User: What do we start from, and how does it sit on its target?

The target is ribosome hibernation promoting factor from Aeoliella: MQVRVSTRHGHLSEASKEKITKKVEKLRRLFDRLNDIQVVVDLKDEHNPIVEVQASAEKAKDFVASEKSTEMMAALDLVLDKLEKQLRRYKEKVVERHRDRDREGRQAESEYTADEEE

The binder is a nanobody: EVQLVESGGGLVQAGDSLRLSCTASGRTSDVHYAAWFRQAPGKEREFVSVISWIAGRTDYADSVRGRFSISADSAKNTVYLQMNSLKPEDTAVYYCAVLDLGLSGILSDPDNYDHWGQGTQVTVSS

Folding the sequences together gives this model.
Amino acid sequence: MQVRVSTRHGHLSEASKEKITKKVEKLRRLFDRLNDIQVVVDLKDEHNPIVEVQASAEKAKDFVASEKSTEMMAALDLVLDKLEKQLRRYKEKVVERHRDRDREGRQAESEYTADEEE
Amino acid sequence: EVQLVESGGGLVQAGDSLRLSCTASGRTSDVHYAAWFRQAPGKEREFVSVISWIAGRTDYADSVRGRFSISADSAKNTVYLQMNSLKPEDTAVYYCAVLDLGLSGILSDPDNYDHWGQGTQVTVSS
Repeated sequence: MQVRVSTRHGHLSEASKEKITKKVEKLRRLFDRLNDIQVVVDLKDEHNPIVEVQASAEKAKDFVASEKSTEMMAALDLVLDKLEKQLRRYKEKVVERHRDRDREGRQAESEYTADEEE
Repeated sequence: EVQLVESGGGLVQAGDSLRLSCTASGRTSDVHYAAWFRQAPGKEREFVSVISWIAGRTDYADSVRGRFSISADSAKNTVYLQMNSLKPEDTAVYYCAVLDLGLSGILSDPDNYDHWGQGTQVTVSS
């Protein structure tokens, strides 16, 4: 598994790249099948950096989030929080499918009823 | 508020090429990911290709990989889909969609996209 940090329209110090890599580490622990994490920091507006993170799993499942903030590390924190929520939701869906596989017909009716609750 | 307008569709023969364009207008500084989806009659919308305007990364559905090429001109707020070696099974309405900065999801899932164009018809005859 690899973490890669790159920039567009600017550059980051190695210390900043190390900080980013360290924070991204928590995504590894949330989803054990992550193969690759790519971070791009866009510095076109240096006062409002944009951070994009793509977390890729073995089955080519690409989870992405992006955010803009006046602080690069704040943008990264927001992105990681969004990705954490996505990964937790995805893991919950996988677990529920395994537990309830023999109930797909009845589960479909329940799912249909939930859609009407809007 | 972002509006998307597709163009470049038409009727062509198998083996031909077409280039689709999608131009975003309105609050375009918030556009971050742009994608093409397609929908054939009686079928669900299907992911075709995506590009990140920030990272420049691209991805493609397996059915079009090697034949289609996505690109973007962020200065013009325009996304292009170059479609080569077209086949009759490529016949569909092609939709442009964008994912705004600050949102998240799975890029191949149409439910993650908030802004859609009206579509442009591509018809490939044998």

Advisor: It starts without a reliably predicted position on the target. Nothing here is measured: structures and outcomes alike are computed. Residues are numbered sequentially along each chain, not by an antibody scheme.

User: What does mutating the binder's glycine 102 to alanine, in CDR3, do?

Advisor: The modelled interaction gets weaker. Alanine adds a methyl group and restricts the backbone, but neither version docks convincingly, so the cause is unclear.

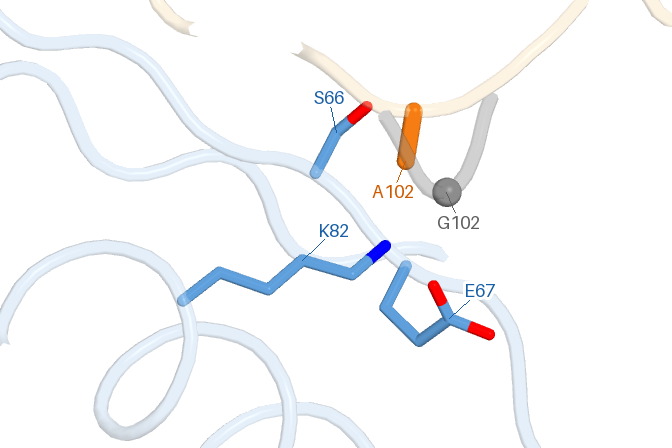
Glycine 102 to alanine near target Ser66, Glu67 and Lys82, with the old side chain gray, the new one orange and target residues blue. Throughout, dashed lines are the polar contacts of just the one model drawn; the text follows the consensus of the predictions, so the two can differ.

User: And leucine 103 to valine, next door?

Advisor: The modelled interaction is essentially unchanged. This shorter hydrophobic side chain leaves the placement uncertain, and we keep the starting design.

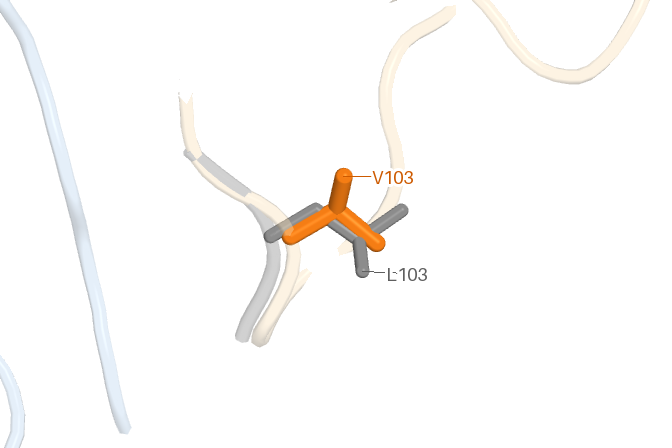
Leucine 103 to valine, with no target residue close enough to draw.

User: What about glycine 105 to methionine, also in CDR3?

Advisor: That weakens the modelled interaction. A long side chain replaces none, though no dependable pose shows what it meets.

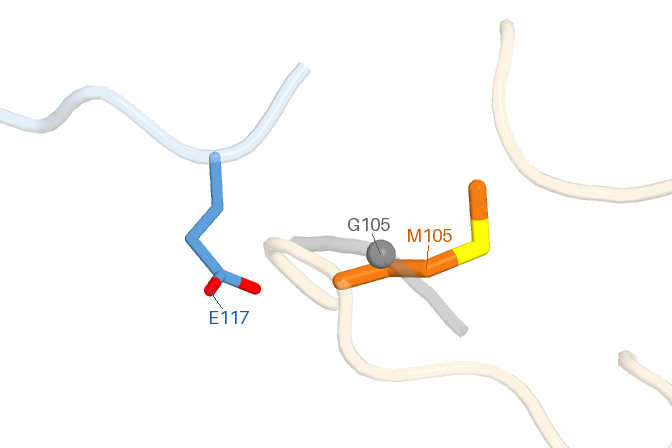
Glycine 105 to methionine near target Glu117, with the old binder laid onto the new pose.

User: Suppose we pair arginine 57 to asparagine, in CDR2, with glycine 105 to aspartate?

Advisor: The modelled interaction comes out weaker. The binder becomes more negative, but its position stays unsettled and the mutations' effects cannot be separated.

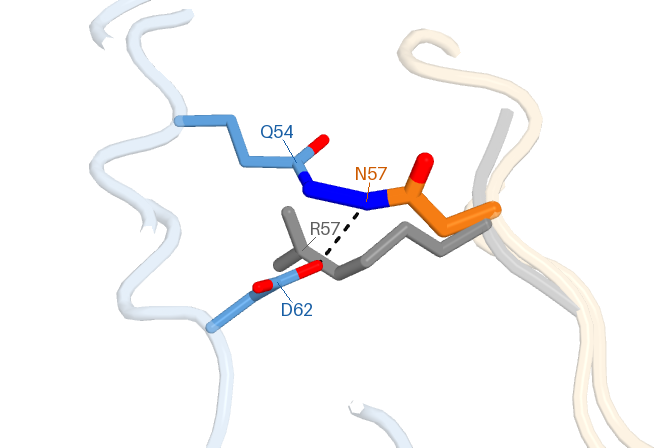
Arginine 57 to asparagine near target Gln54 and Asp62, with the old binder laid onto the new pose.

User: How does serine 104 to tyrosine, in CDR3, fare?

Advisor: It gives a weaker modelled interaction. An aromatic ring offers more packing surface, yet no clear docking emerges.

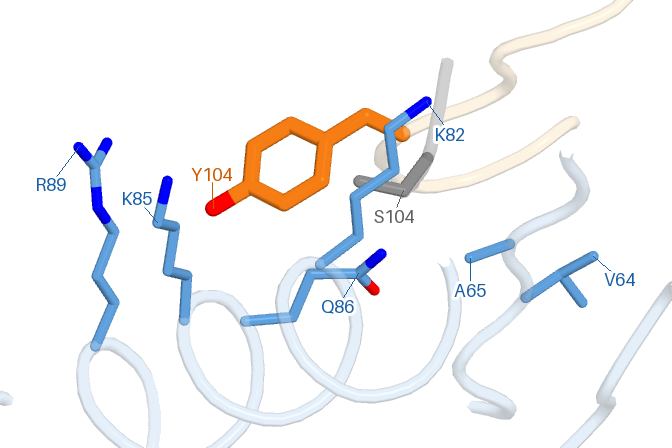
Serine 104 to tyrosine near target Ala65, Lys82 and Gln86.

User: And histidine 32 to glutamine, in CDR1?

Advisor: The modelled interaction weakens. Glutamine can still hydrogen-bond but lacks the ring; the pose is too doubtful to say whether that matters.

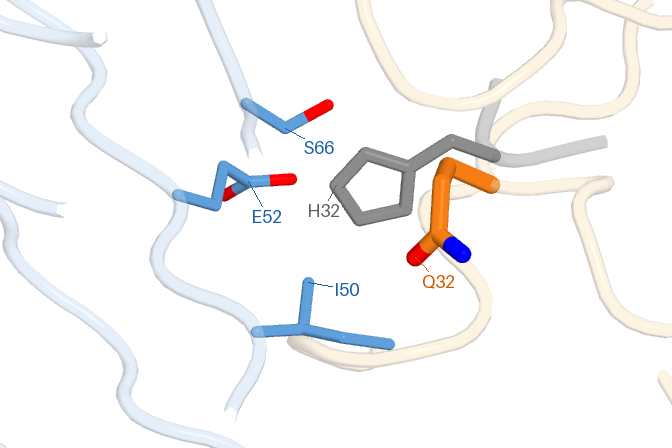
Histidine 32 to glutamine near target Ile50, Glu52 and Ser66.

User: What about arginine 57 to aspartate with serine 104 to aspartate?

Advisor: Together they weaken the modelled interaction. Both add negative charge, but no trustworthy contacts explain the result.

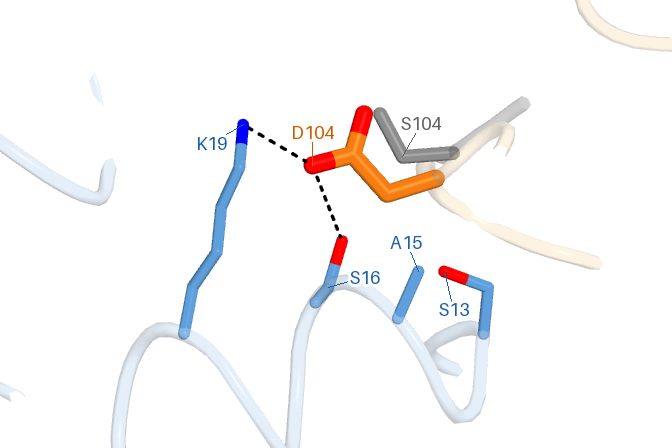
Serine 104 to aspartate near target Ser13, Ser16 and Lys19, with the old binder laid onto the new pose.

User: What happens with tyrosine 33 to methionine, in CDR1?

Advisor: The modelled interaction gets far stronger, making this the best design so far. The binder now settles against the target's strands, with Met33 just brushing target Glu52 and Val64. Such light contact suggests that the gain comes from removing a bulky ring, perhaps letting the loops fit.

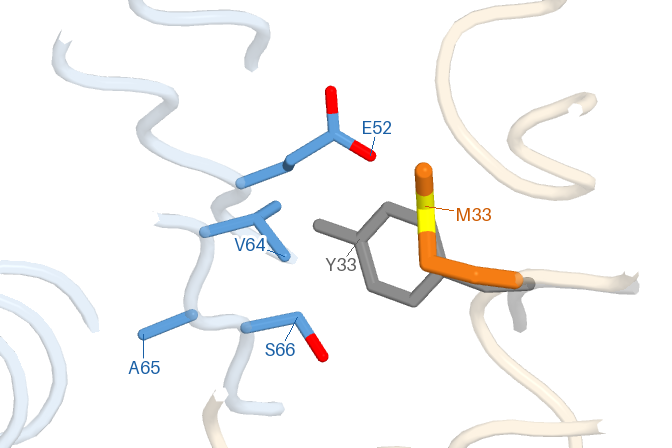
Tyrosine 33 to methionine near target Glu52, Val64, Ala65 and Ser66.

User: Keeping Met33, what does leucine 107 to tryptophan do in CDR3?

Advisor: It makes the modelled interaction weaker. Leucine rests against target Asp62 and Val64 and forms a backbone-to-backbone hydrogen bond with Asp62. Tryptophan touches target Gln54 and Asp62 but loses that bond and the Val64 contact. Binder Ile106 gains contact with target Lys61, while binder Arg57 loses its salt bridge to target Glu52. The large ring probably displaces the loop from the strand.

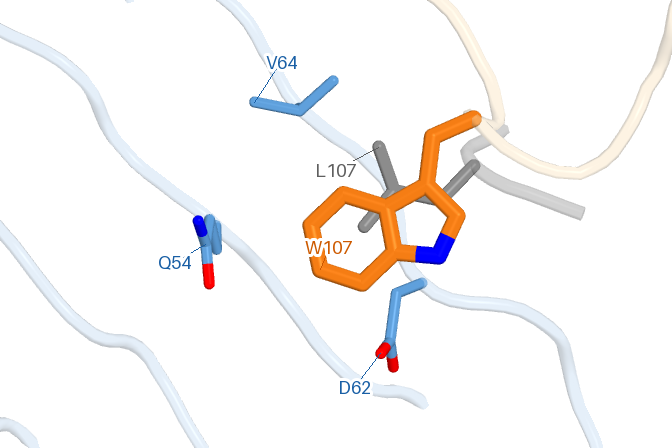
Leucine 107 to tryptophan near target Gln54, Asp62 and Val64.

User: And asparagine 112 to serine, later in CDR3?

Advisor: The modelled interaction strengthens, so Ser112 joins Met33 in the best design so far. Neither residue at 112 consistently touches the target, and a backbone hydrogen bond from binder Ala55 to target Arg8 drops out. The contacts don't explain the gain; an effect on loop shape is possible.

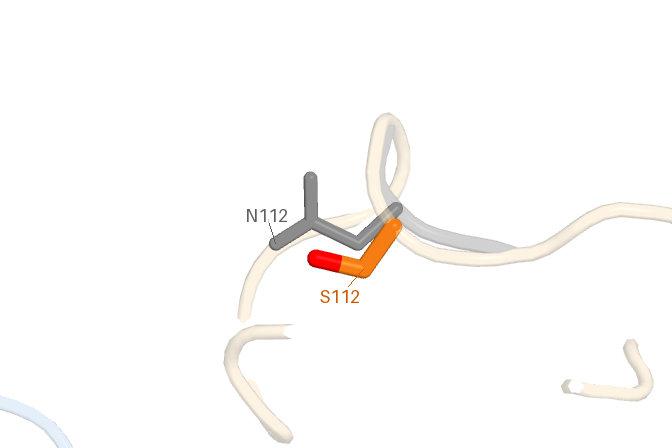
Asparagine 112 to serine, with no target residue close enough to draw.

User: What about leucine 101 to arginine, in CDR3?

Advisor: Here the modelled interaction is weaker. Leucine lies against target Ile50, Ser66, Glu67 and Lys68. Arginine loses the hydrophobic contact with Ile50 and brings positive charge close to Lys68, both plausible costs. Binder Gly102 also loses its backbone hydrogen bond to target Ser66.

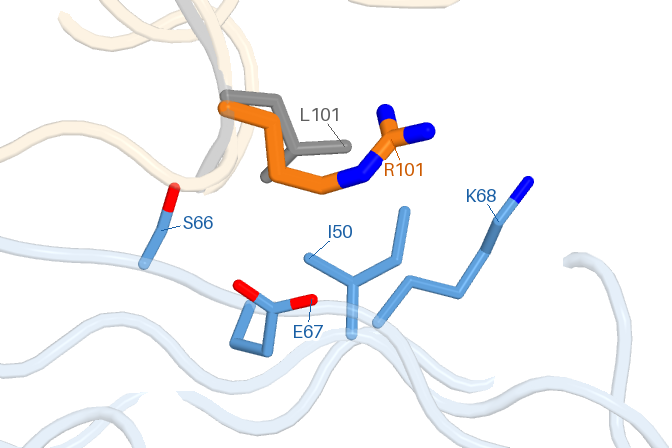
Leucine 101 to arginine near target Ile50, Ser66, Glu67 and Lys68.

User: And leucine 101 to isoleucine with leucine 103 to serine?

Advisor: The pair strengthens the modelled interaction, and both enter the best design so far. Ile101 keeps contact with target Ile50 and Glu67 without adding charge. Ser103, like leucine, only grazes target Val64, Ala65, Ser66 and Lys82, so a large hydrophobic group seems unnecessary there. Binder Ser104 gains contact with target Gln86. The Gly102 bond drops out here too, so its loss alone is unlikely to explain arginine's result. Neither mutation can take individual credit.

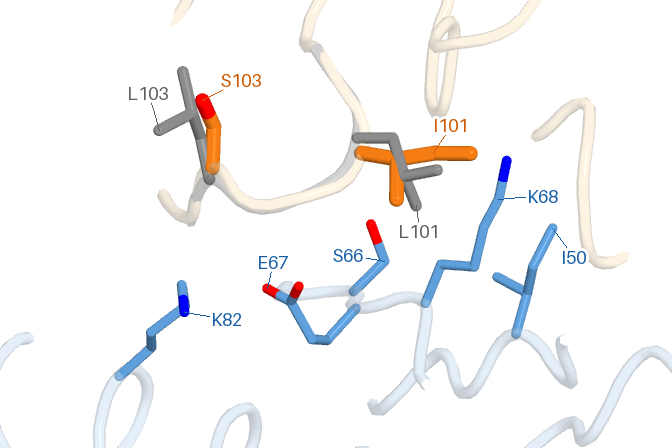
Leucine 101 to isoleucine and leucine 103 to serine near target Ile50, Glu67 and Lys82.

User: What follows from valine 31 to proline, in CDR1, with alanine 55 to serine, in CDR2?

Advisor: The modelled interaction holds about level, so neither is kept. Position 31 has no lasting target contact either way. Ser55 still sits against target Val40, but trades alanine's backbone hydrogen bond to target Arg8, present in the best design so far, for a hydrogen bond to target Glu52. Binder Asp30 gains a salt bridge with target Lys68. Gains and losses may cancel.

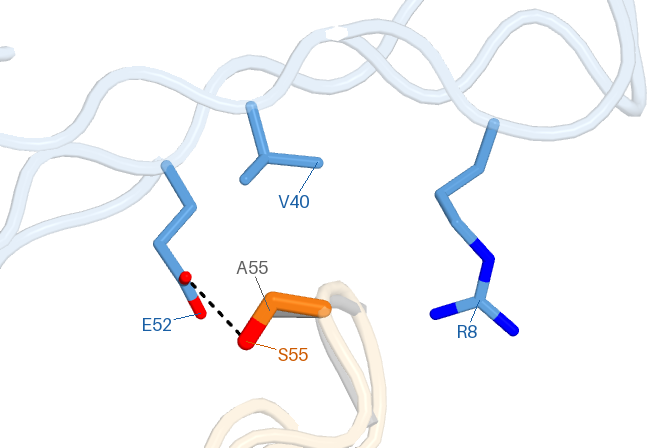
Alanine 55 to serine near target Arg8, Val40 and Glu52.

User: How about isoleucine 54 to aspartate, in CDR2?

Advisor: A weaker modelled interaction results. Isoleucine nestles against target Ile50 and Glu52, its backbone hydrogen-bonding to target Arg8. Aspartate loses all this and sits near target Asp42, which likely repels it. Binder His32, Met33 and Ser52 also lose contacts, and binder Gly102's added backbone bonds to target Ser66 and Lys82 apparently cannot compensate.

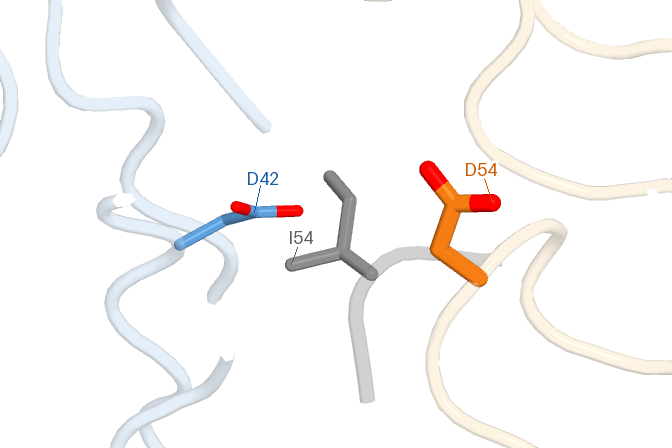
Isoleucine 54 to aspartate near target Asp42, with the old binder laid onto the new pose.

User: And glycine 105 to phenylalanine?

Advisor: The modelled interaction gets far weaker. Phenylalanine keeps glycine's backbone hydrogen bond with target Val64 and adds packing there, while binder Gly102 gains a bond to target Lys82. These contacts don't explain the drop. Since methionine also fared worse here, the loop may need glycine's small size or flexibility.

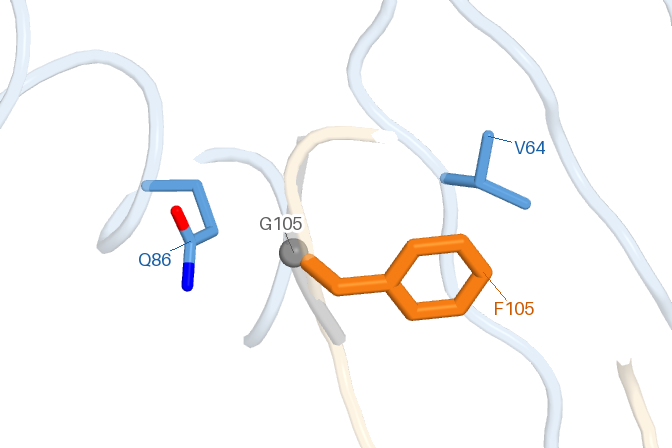
Glycine 105 to phenylalanine near target Val64 and Gln86.

User: What about isoleucine 54 to serine with arginine 57 to asparagine?

Advisor: They leave the modelled interaction much weaker. Ser54 retains the bond to target Arg8 and touches target Asp42 and Ile50, but no longer Glu52. Arg57 hydrogen-bonds to target Gln38 and Gln54 and forms a salt bridge with Glu52; the shorter, neutral asparagine merely skims target Gln38, Val40 and Glu52. Losing that network probably matters, although neither mutation is isolated.

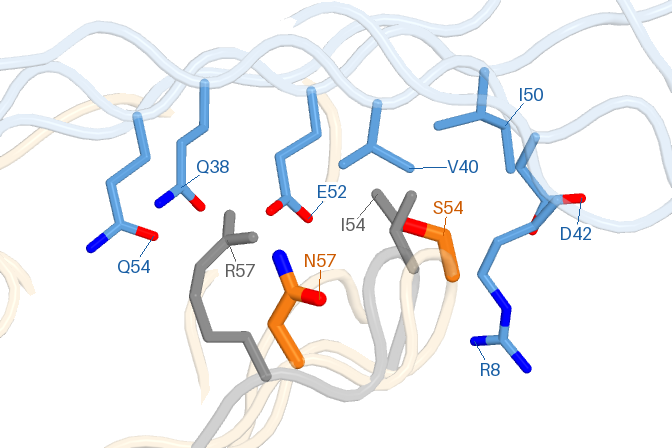
Isoleucine 54 to serine and arginine 57 to asparagine near target Gln38, Ile50, Glu52 and Gln54.

User: Which design is best overall?

Advisor: The one carrying Met33, Ile101, Ser103 and Ser112, with a confidently predicted interface and a far stronger modelled interaction than the start.

Its sequence is: EVQLVESGGGLVQAGDSLRLSCTASGRTSDVHMAAWFRQAPGKEREFVSVISWIAGRTDYADSVRGRFSISADSAKNTVYLQMNSLKPEDTAVYYCAVLDIGSSGILSDPDSYDHWGQGTQVTVSS

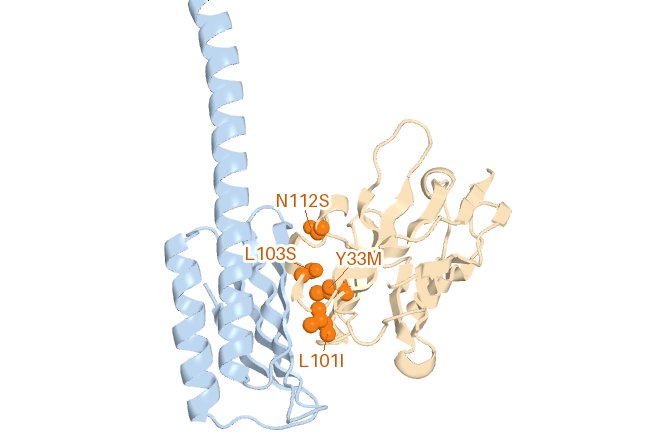
The final complex, target pale blue and binder pale orange, with side chains that differ from the start as orange spheres.

User: So what does this target want from a binder?

Advisor: The predictions favor a CDR3 running along the target's strand, with binder Gly102, Gly105 and Leu107 making backbone hydrogen bonds to target Ser66, Val64 and Asp62 respectively, though the first comes and goes. They favor hydrophobic side chains at binder 54 and 101 against target Ile50, and methionine over tyrosine at 33 beside target Val64. Target Glu52 suits polar partners: binder His32, Ser52 and the long, positive Arg57. Binder Ser104 reaches Gln86 on the target's helix.

They disfavor added bulk at binder 102, 104, 105 and 107, negative charge at 54 near target Asp42, and positive charge at 101 near target Lys68.